Interviewer: The target is a dehydrogenase from Bacillales, or possibly one domain of it: MTLKWKIENSIFDSLFEADVWADSIANEMYAKLYDGYDTCDYKIAYGLAFRLAAIEEFRVITDNSIEDRYKVWVMPSTKGRIFQ

The starting binder is a nanobody of 121 residues: QVQLQESGGGLVQAGGSLRLSCTTSGFISRNTYISWFRQAPGEEREFVGAIWLRNDRADYADSVKGRFTISRDNAKNTFYLQMNSLKTEDTAVYYCARINFGNPSGLDLVWGQGTQVTVSS

Predicted starting complex, target first:
């Protein structure tokens, strides 16, 4: 894959802080600054996935096959779109 | 067909308690995250709390911490939101959601239909 990734190792103690962070990441991904996010904090990954799933343009894909690494990335979606 | 069903909503006086239930007929595993959200009229949907099934760790929004508790039935298909010391600002439609992480064909996210909670003064 030729996706652009942001990789972080920070872990938030509180769910609130992780959720605020996930919101900022979703905004950056919507702006196409990068296509995928790789984190060791499951709270960020799950908050991010919920937010990206609300974006009609995106098909959200997740992976945690590597212990304590949570990947969330997006591909274009055609299912929720009507091309004009 | 995968379904989430909330139940247990109703009218309750401030200071009272209520227990919501979320029953799933779909796939759950150690990679499953069960979440509760709420939405008041004219507001965006607000995160309430969640439980990660890998280690049964529950996390809560600051606005409900110490008052709300998420628990799980031993039969594994029902999750509860115990709401104590209820306030009028807790009035909302409450939703549960199930997410299964690591699905290679896409995000496995399911929402329930919601149950109304009304807290009167």
């Amino acid at each position: 894959m030729t996706l652009k990734w942001k990789i972080e190792n920070s872990i938030f103690d509180s769910l609130f802080e992780a959720d605020v962070w996930a919101d900022s990441i979703a905004n950056e991904m919507y702006a196409k600054l990068y296509d995928g996010y790789d984190t060791c904090d499951y709270k960020i990954a799950y908050g991010l996935a919920f937010r990206l799933a609300a974006i009609e343009e995106f098909r959200v894909i997740t992976d945690n096959s590597i212990e304590d690494r949570y990947k969330v990335w997006v591909m274009p979606s055609t299912k929720g779109r009507i091309f004009q | 067909q995968v379904q989430l069903q909330e139940s247990g909503g109703g009218l309750v006086q401030a200071g009272g308690s209520l227990r919501l239930s979320c029953t799933t007929s779909g796939f759950i595993s150690r990679n499953t995250y069960i979440s509760w959200f709420r939405q008041a009229p004219g507001e965006e949907r607000e995160f309430v709390g969640a439980i990660w099934l890998r280690n049964d760790r529950a996390d809560y929004a600051d606005s409900v911490k110490g008052r709300f508790t998420i628990s799980r039935d031993n039969a594994k298909n029902t999750f509860y939101l115990q709401m104590n010391s209820l306030k009028t600002e807790d009035t909302a439609v409450y939703y549960c959601a199930r997410i299964n992480f690591g699905n290679p064909s896409g995000l496995d996210l399911v929402w329930g239909q919601g149950t109304q909670v009304t807290v009167s003064s």

Where do the two meet?

Designer: On a helix and the neighbouring strands of the target. The helix presents Tyr42, Tyr46 and Phe50 to the nanobody's three binding loops, the CDRs, and to part of its framework. CDR3 also runs along the target strand carrying Val60 and Thr62. Numbering is sequential along each chain and follows no antibody scheme. The structures are computed rather than measured, as is each verdict on whether binding rises, falls or holds.

Interviewer: With the starting design as the baseline, what does phenylalanine in place of Leu109, in CDR3, do?

Designer: The mutant ranks worse. Leucine rests against the target's Phe50, while the phenylalanine version has no reliable predicted pose. The ring may be an awkward fit, but there are no trustworthy contacts to confirm that. Leucine stays.

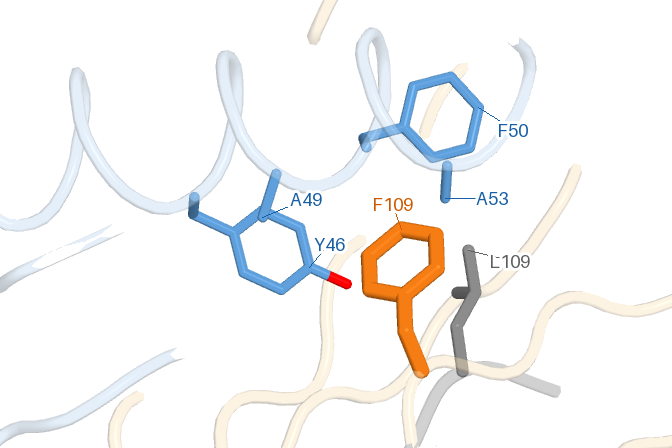
Phenylalanine in place of Leu109, with the old side chain gray, the new one orange, and target Tyr46, Ala49, Phe50 and Ala53 blue. These views use one predicted model apiece and draw its polar contacts as dashes; the description keeps to bonds found in a majority of the models.

Interviewer: And serine in place of Tyr33, in CDR1?

Designer: Predicted affinity is much higher. Serine still touches the target's Tyr46, and contacts appear around it: binder Ser35 with target Phe50, binder Trp52 with target Lys43, and binder Arg54 with target Tyr42. The binder's Asp59 gives up its hydrogen bond to that same Tyr42. Removing a bulky ring probably lets the neighbours settle closer to the helix. Ser33 joins the baseline.

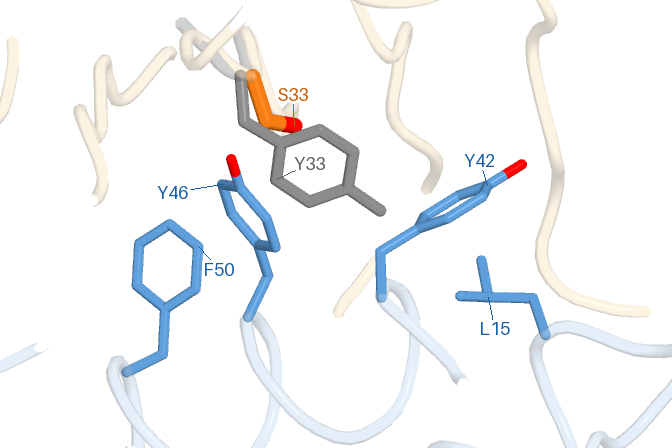
Serine in place of Tyr33, with target Leu15, Tyr42, Tyr46 and Phe50.

Interviewer: What about valine in place of Thr32, next door?

Designer: It underperforms badly in silico. Threonine only grazes the target's Tyr46, valine makes no lasting contact, and binder Trp52 loses target Lys43. The two side chains have nearly the same shape, so threonine's hydroxyl may help hold CDR1 in position.

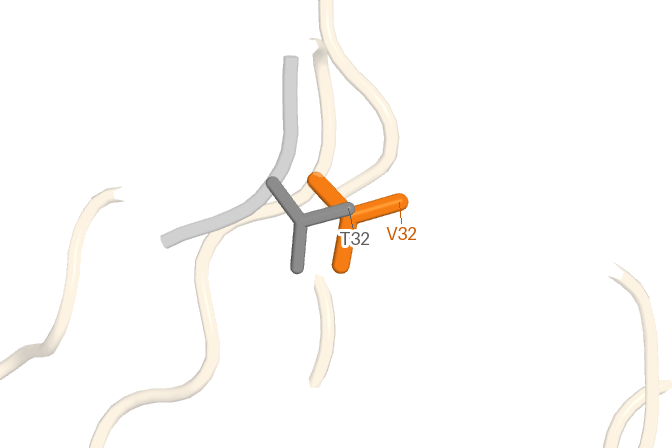
Valine in place of Thr32, with no target residue near enough to draw.

Interviewer: How does phenylalanine in place of Leu109 fare with Ser33 present?

Designer: It ranks far worse than the baseline. This time there is a pose, in which the ring keeps the target's Phe50 and reaches its Ala53. However, binder Ser35 and Ala97 both come away from Phe50, and binder Phe101 from target Ala49. The extra bulk seems to gain a contact at its neighbours' expense.

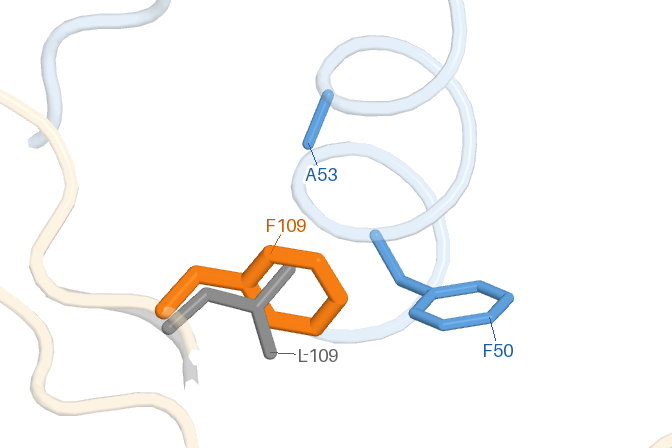
Phenylalanine in place of Leu109, beside target Phe50 and Ala53.

Interviewer: In CDR2, what happens with glutamine in place of Trp52?

Designer: That is expected to be a much weaker binder. Tryptophan spreads across the target's Tyr42, Lys43 and Tyr46, and the mutant cannot be placed on the target with confidence. A slim, polar side chain is presumably a poor substitute for a broad aromatic surface against tyrosines.

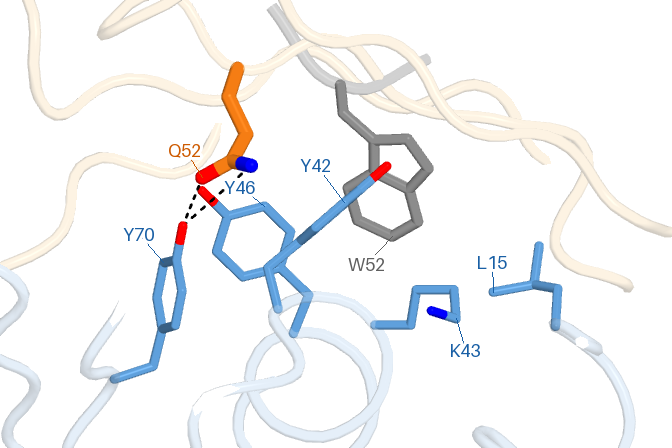
Glutamine in place of Trp52, with target residues including Tyr42, Lys43 and Tyr46.

Interviewer: And leucine in place of Asn55, in the same loop?

Designer: The mutation is predicted to be very harmful. Asparagine forms a hydrogen bond with the target's Tyr42, whereas leucine can only lean on it. Binder Arg54 loses its contact with that tyrosine and its bond to target Tyr70, and binder Trp52 loses target Lys43. Gains elsewhere, including a bond from binder Asp59 to target Tyr42, apparently cannot make up for the disturbed polar network.

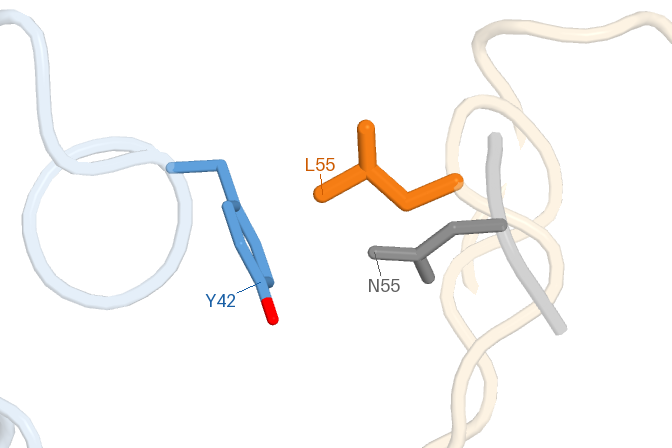
Leucine in place of Asn55, next to target Tyr42.

Interviewer: What does isoleucine in place of Pro104 do in CDR3?

Designer: Predicted affinity is lower. Proline brushes the target's Ile61, isoleucine finds no steady partner, and binder Phe101 slips off target Ala49. Since proline restricts the backbone, its value here may lie in shaping the loop.

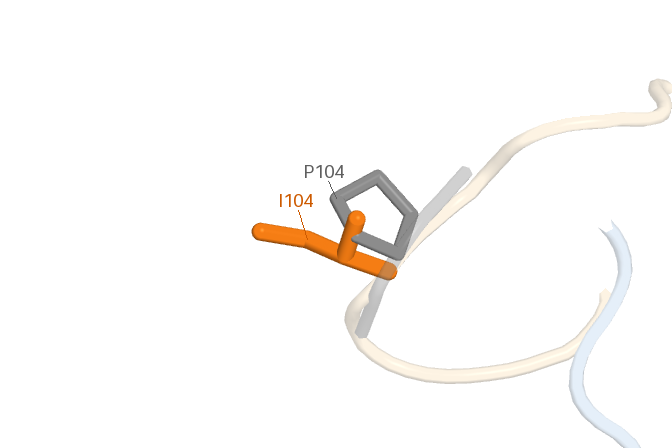
Isoleucine in place of Pro104, with no target residue close enough to show.

Interviewer: How about alanine in place of Gly102, also in CDR3?

Designer: This mutant ranks far worse. Glycine's backbone forms a hydrogen bond with the target's Thr62, while alanine merely skims Thr62 and the adjacent Asp63. Target Asn64 switches its bond from binder Asn31 to binder Arg54, and CDR2 loses some packing on target Tyr42 and Leu15. The loop may need a conformation, or a closeness of approach, that even a methyl group hinders.

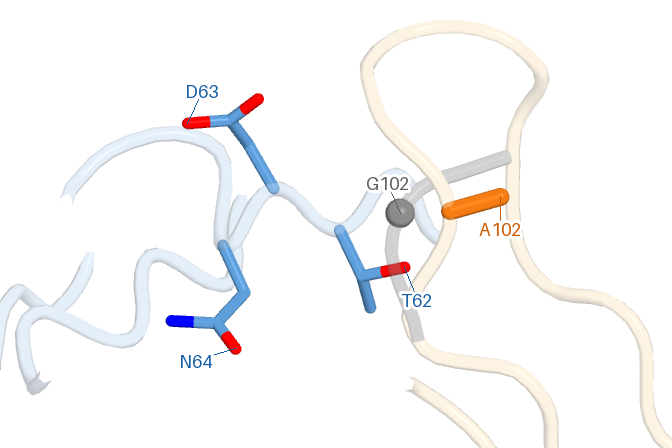
Alanine in place of Gly102, with target Thr62, Asp63 and Asn64.

Interviewer: What comes of tryptophan in place of Arg54, in CDR2?

Designer: It underperforms in silico. Arginine lies against the target's Tyr42 and forms a hydrogen bond with its Tyr70. Tryptophan covers target Tyr42 and Tyr46 but lacks that bond, while binder Trp52 and Asp59 pick up contacts with target Leu15. The polar link may be worth more than the added packing.

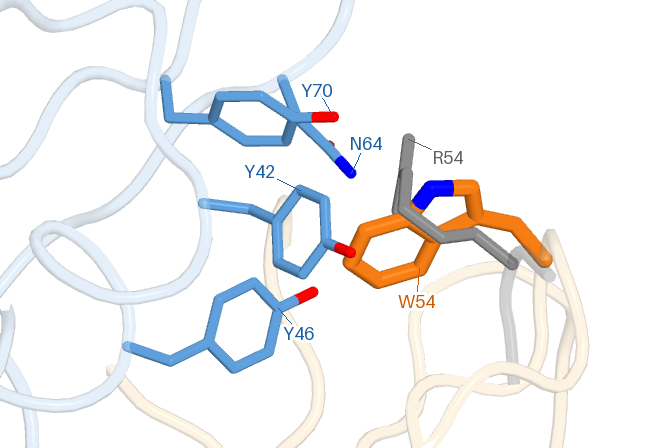
Tryptophan in place of Arg54, with target Tyr42, Tyr46, Asn64 and Tyr70.

Interviewer: And valine in place of Trp52?

Designer: Predicted affinity is much lower. Valine holds on to the target's Tyr42 but not its Lys43 or Tyr46. Farther off, binder Asn31 loses its bond to target Asn64, and binder Phe101 loses target Ala49. Taken with glutamine, this suggests that the position needs size and a flat surface, and that being hydrophobic is not enough.

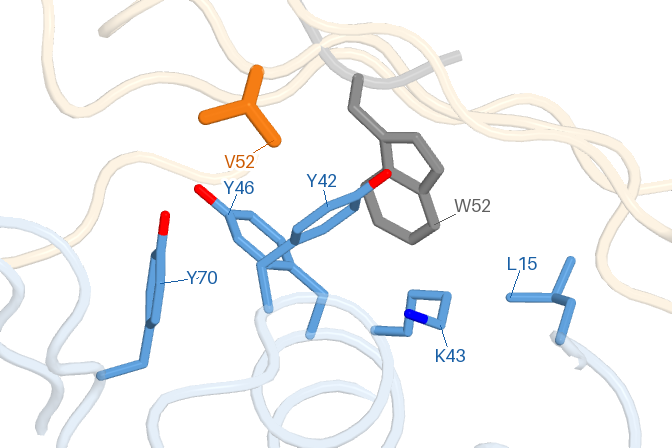
Valine in place of Trp52, with target residues including Tyr42, Lys43 and Tyr46.

Interviewer: What about isoleucine in place of Leu107, in CDR3?

Designer: A much weaker binder is expected. Both isomers sit against the target's Ala49 and Val60 and keep the main-chain hydrogen bond with the latter, so the local contacts do not explain it. Elsewhere, binder Phe101 loses target Ala49, and binder Trp52 trades target Lys43 for Leu15. Branching next to the backbone might shift the fit.

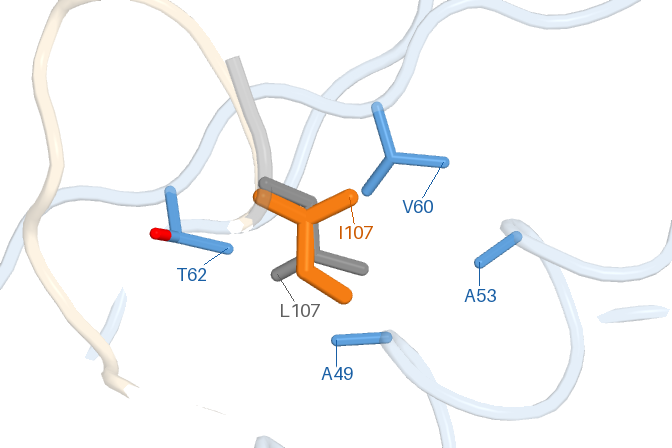
Isoleucine in place of Leu107, with target Ala49, Ala53, Val60 and Thr62.

Interviewer: And isoleucine in place of Leu109?

Designer: It ranks far below the baseline. Contact with the target's Phe50 survives, but binder Phe101 loses target Ala49 and picks up Asp63. With both phenylalanine and isoleucine faring poorly, leucine's particular shape appears to matter.

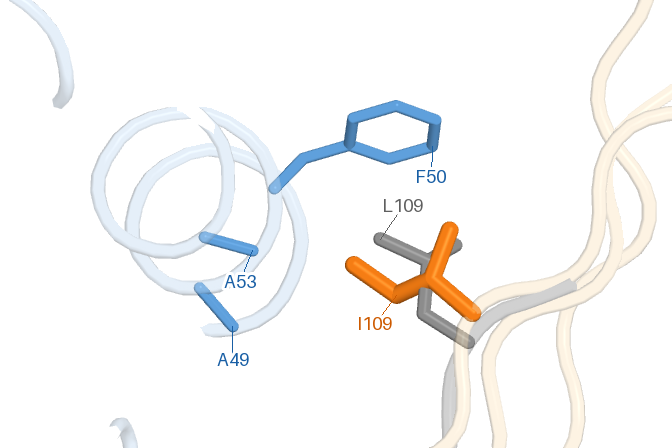
Isoleucine in place of Leu109, with target Ala49, Phe50 and Ala53.

Interviewer: How does tyrosine in place of Phe101, in CDR3, turn out?

Designer: It is predicted to be very harmful. Phenylalanine nestles between the target's helix and strands, among Ala45, Tyr46, Ala49, Thr62, Asn64, Tyr70 and Val72. With tyrosine, no dependable binding arrangement emerges. So enclosed a pocket probably has neither room nor a suitable partner for the added hydroxyl.

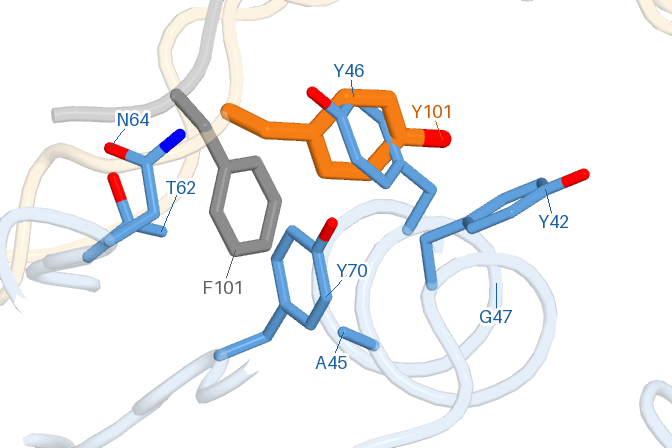
Tyrosine in place of Phe101, laid onto the earlier design's pose, with target residues including Ala45, Tyr46, Thr62 and Tyr70.

Interviewer: What happens with methionine in place of Ile99, in the same loop?

Designer: This mutant outperforms the baseline in silico. Isoleucine contacts the target's Tyr46 and Phe50, and methionine keeps both while also reaching Ala49 on that helix. Its longer, unbranched, flexible chain plausibly threads between the aromatic rings to the small alanine. The baseline now carries Ser33 and Met99.

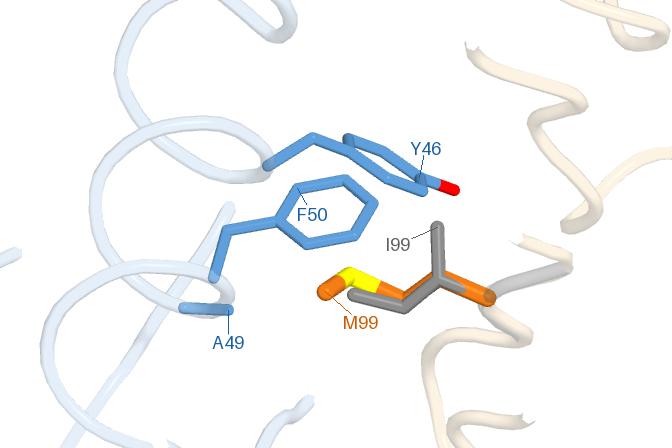
Methionine in place of Ile99, with target Tyr46, Ala49 and Phe50.

Interviewer: On that baseline, what does glutamine in place of Trp52 do?

Designer: Once more, predicted affinity is far lower. Here the mutant can be placed, and glutamine retains only the target's Tyr42, giving up its Lys43 and Tyr46. Binder Phe101 also loses target Ala49. This resembles the valine mutant and supports the idea that tryptophan's breadth is what counts.

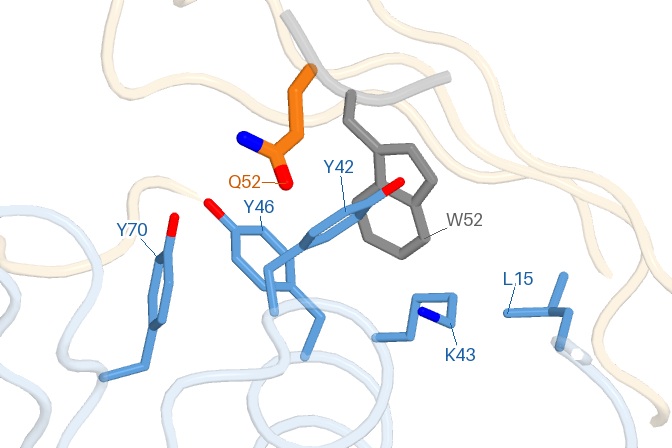
Glutamine in place of Trp52, with target Leu15, Tyr42, Lys43, Tyr46 and Tyr70.

Interviewer: And tryptophan in place of Met99?

Designer: That ranks far worse. Methionine fits against the target's Tyr46, Ala49 and Phe50, whereas tryptophan leaves the pose uncertain. A space that accepts isoleucine and favors methionine may be too narrow for a rigid double ring.

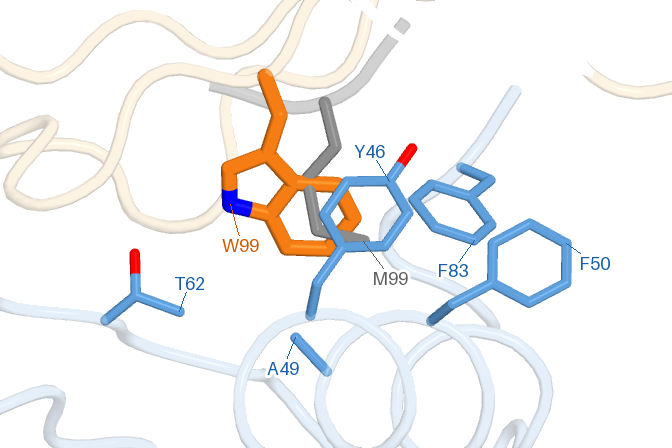
Tryptophan in place of Met99, with target residues including Tyr46, Ala49 and Phe50.

Interviewer: What about aspartate in place of Phe101?

Designer: It is expected to be a far weaker binder, and no convincing complex is predicted. Aspartate would probably leave much of the ring's pocket empty while burying a negative charge near the target's Ala45, Ala49 and Val72. Taking a charge out of water is costly without a partner for it.

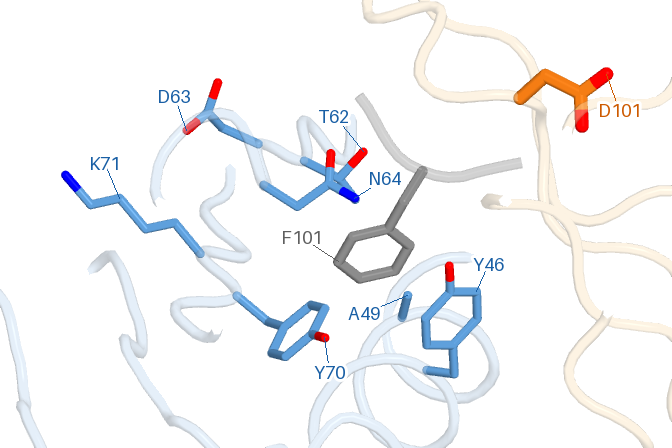
Aspartate in place of Phe101, laid onto the earlier design's pose, with target residues including Tyr46, Ala49, Thr62 and Asn64.

Interviewer: How does proline in place of Gly106, in CDR3, fare?

Designer: The mutation is predicted to be helpful. Glycine just brushes the target's Val60, and proline adds only a light touch on its Ile61. The larger changes are nearby: binder Gly102 gains a main-chain hydrogen bond with target Asn64, and binder Asn103 and Pro104 meet target Ser65 and Asp63, respectively. Bonds from binder Asn31 to target Asn64 and from binder Ser105 to target Arg59 disappear. Proline may stiffen the loop in a shape that follows the strand. Pro106 enters the baseline.

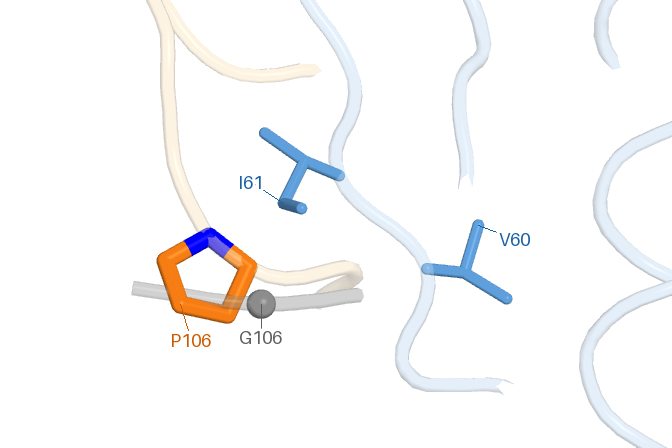
Proline in place of Gly106, beside target Val60 and Ile61.

Interviewer: And lysine in place of Phe101?

Designer: It underperforms by a wide margin in silico. In the baseline, phenylalanine still fills its pocket between helix and strands, while the lysine mutant has no credible pose. As with tyrosine and aspartate, the likely problem is a polar group in a space suited to a plain hydrophobic ring.

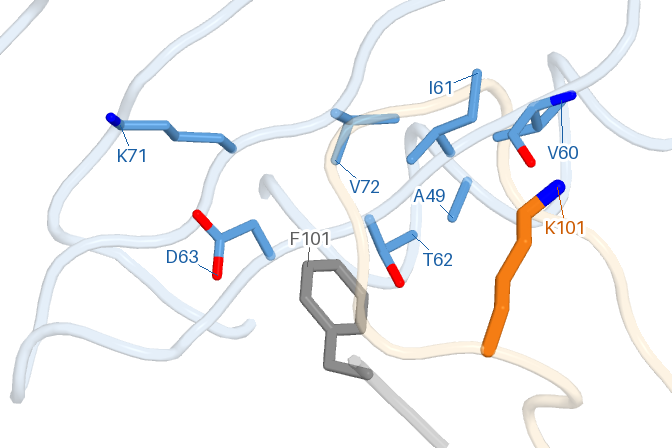
Lysine in place of Phe101, laid onto the earlier design's pose, with target residues including Ala49, Val60, Thr62 and Val72.

Interviewer: Which design ranks best overall?

Designer: The one with serine in place of Tyr33, methionine in place of Ile99 and proline in place of Gly106. It ranks far better than the start, and its interface is predicted with confidence. Its sequence is: QVQLQESGGGLVQAGGSLRLSCTTSGFISRNTSISWFRQAPGEEREFVGAIWLRNDRADYADSVKGRFTISRDNAKNTFYLQMNSLKTEDTAVYYCARMNFGNPSPLDLVWGQGTQVTVSS

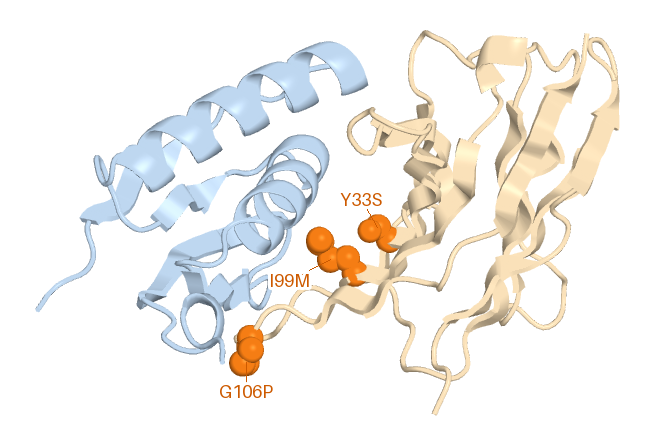
The whole final complex, with the target pale blue, the binder pale orange and the side chains that differ from the start as orange spheres.

Interviewer: So what does this target want from a binder?

Designer: The predictions favor closely fitted hydrophobic side chains at the centre. The binder's Phe101 fills the pocket between helix and strands, and its Trp52 spans target Tyr42, Lys43 and Tyr46. A flexible methionine at binder position 99 reaches target Ala49, and leucines at 107 and 109 cover target Val60 and Phe50. At binder position 33, a small serine is preferred to tyrosine, apparently because it lets its neighbours close in.

Around that centre, they favor keeping the binder's polar Thr32, Arg54 and Asn55, the last two forming hydrogen bonds with target tyrosines. They also favor glycine at 102 and prolines at 104 and 106, which seem to shape CDR3 for backbone bonding along the target's strand.

The changes predicted to weaken binding are a hydroxyl or a charge at binder position 101, a smaller residue at 52, aromatic bulk at 99 or 109, and hydrophobic replacements at 32, 54 or 55. Even isoleucine is disfavored at 107 and 109, so a substitution that looks conservative should not be assumed harmless at this site.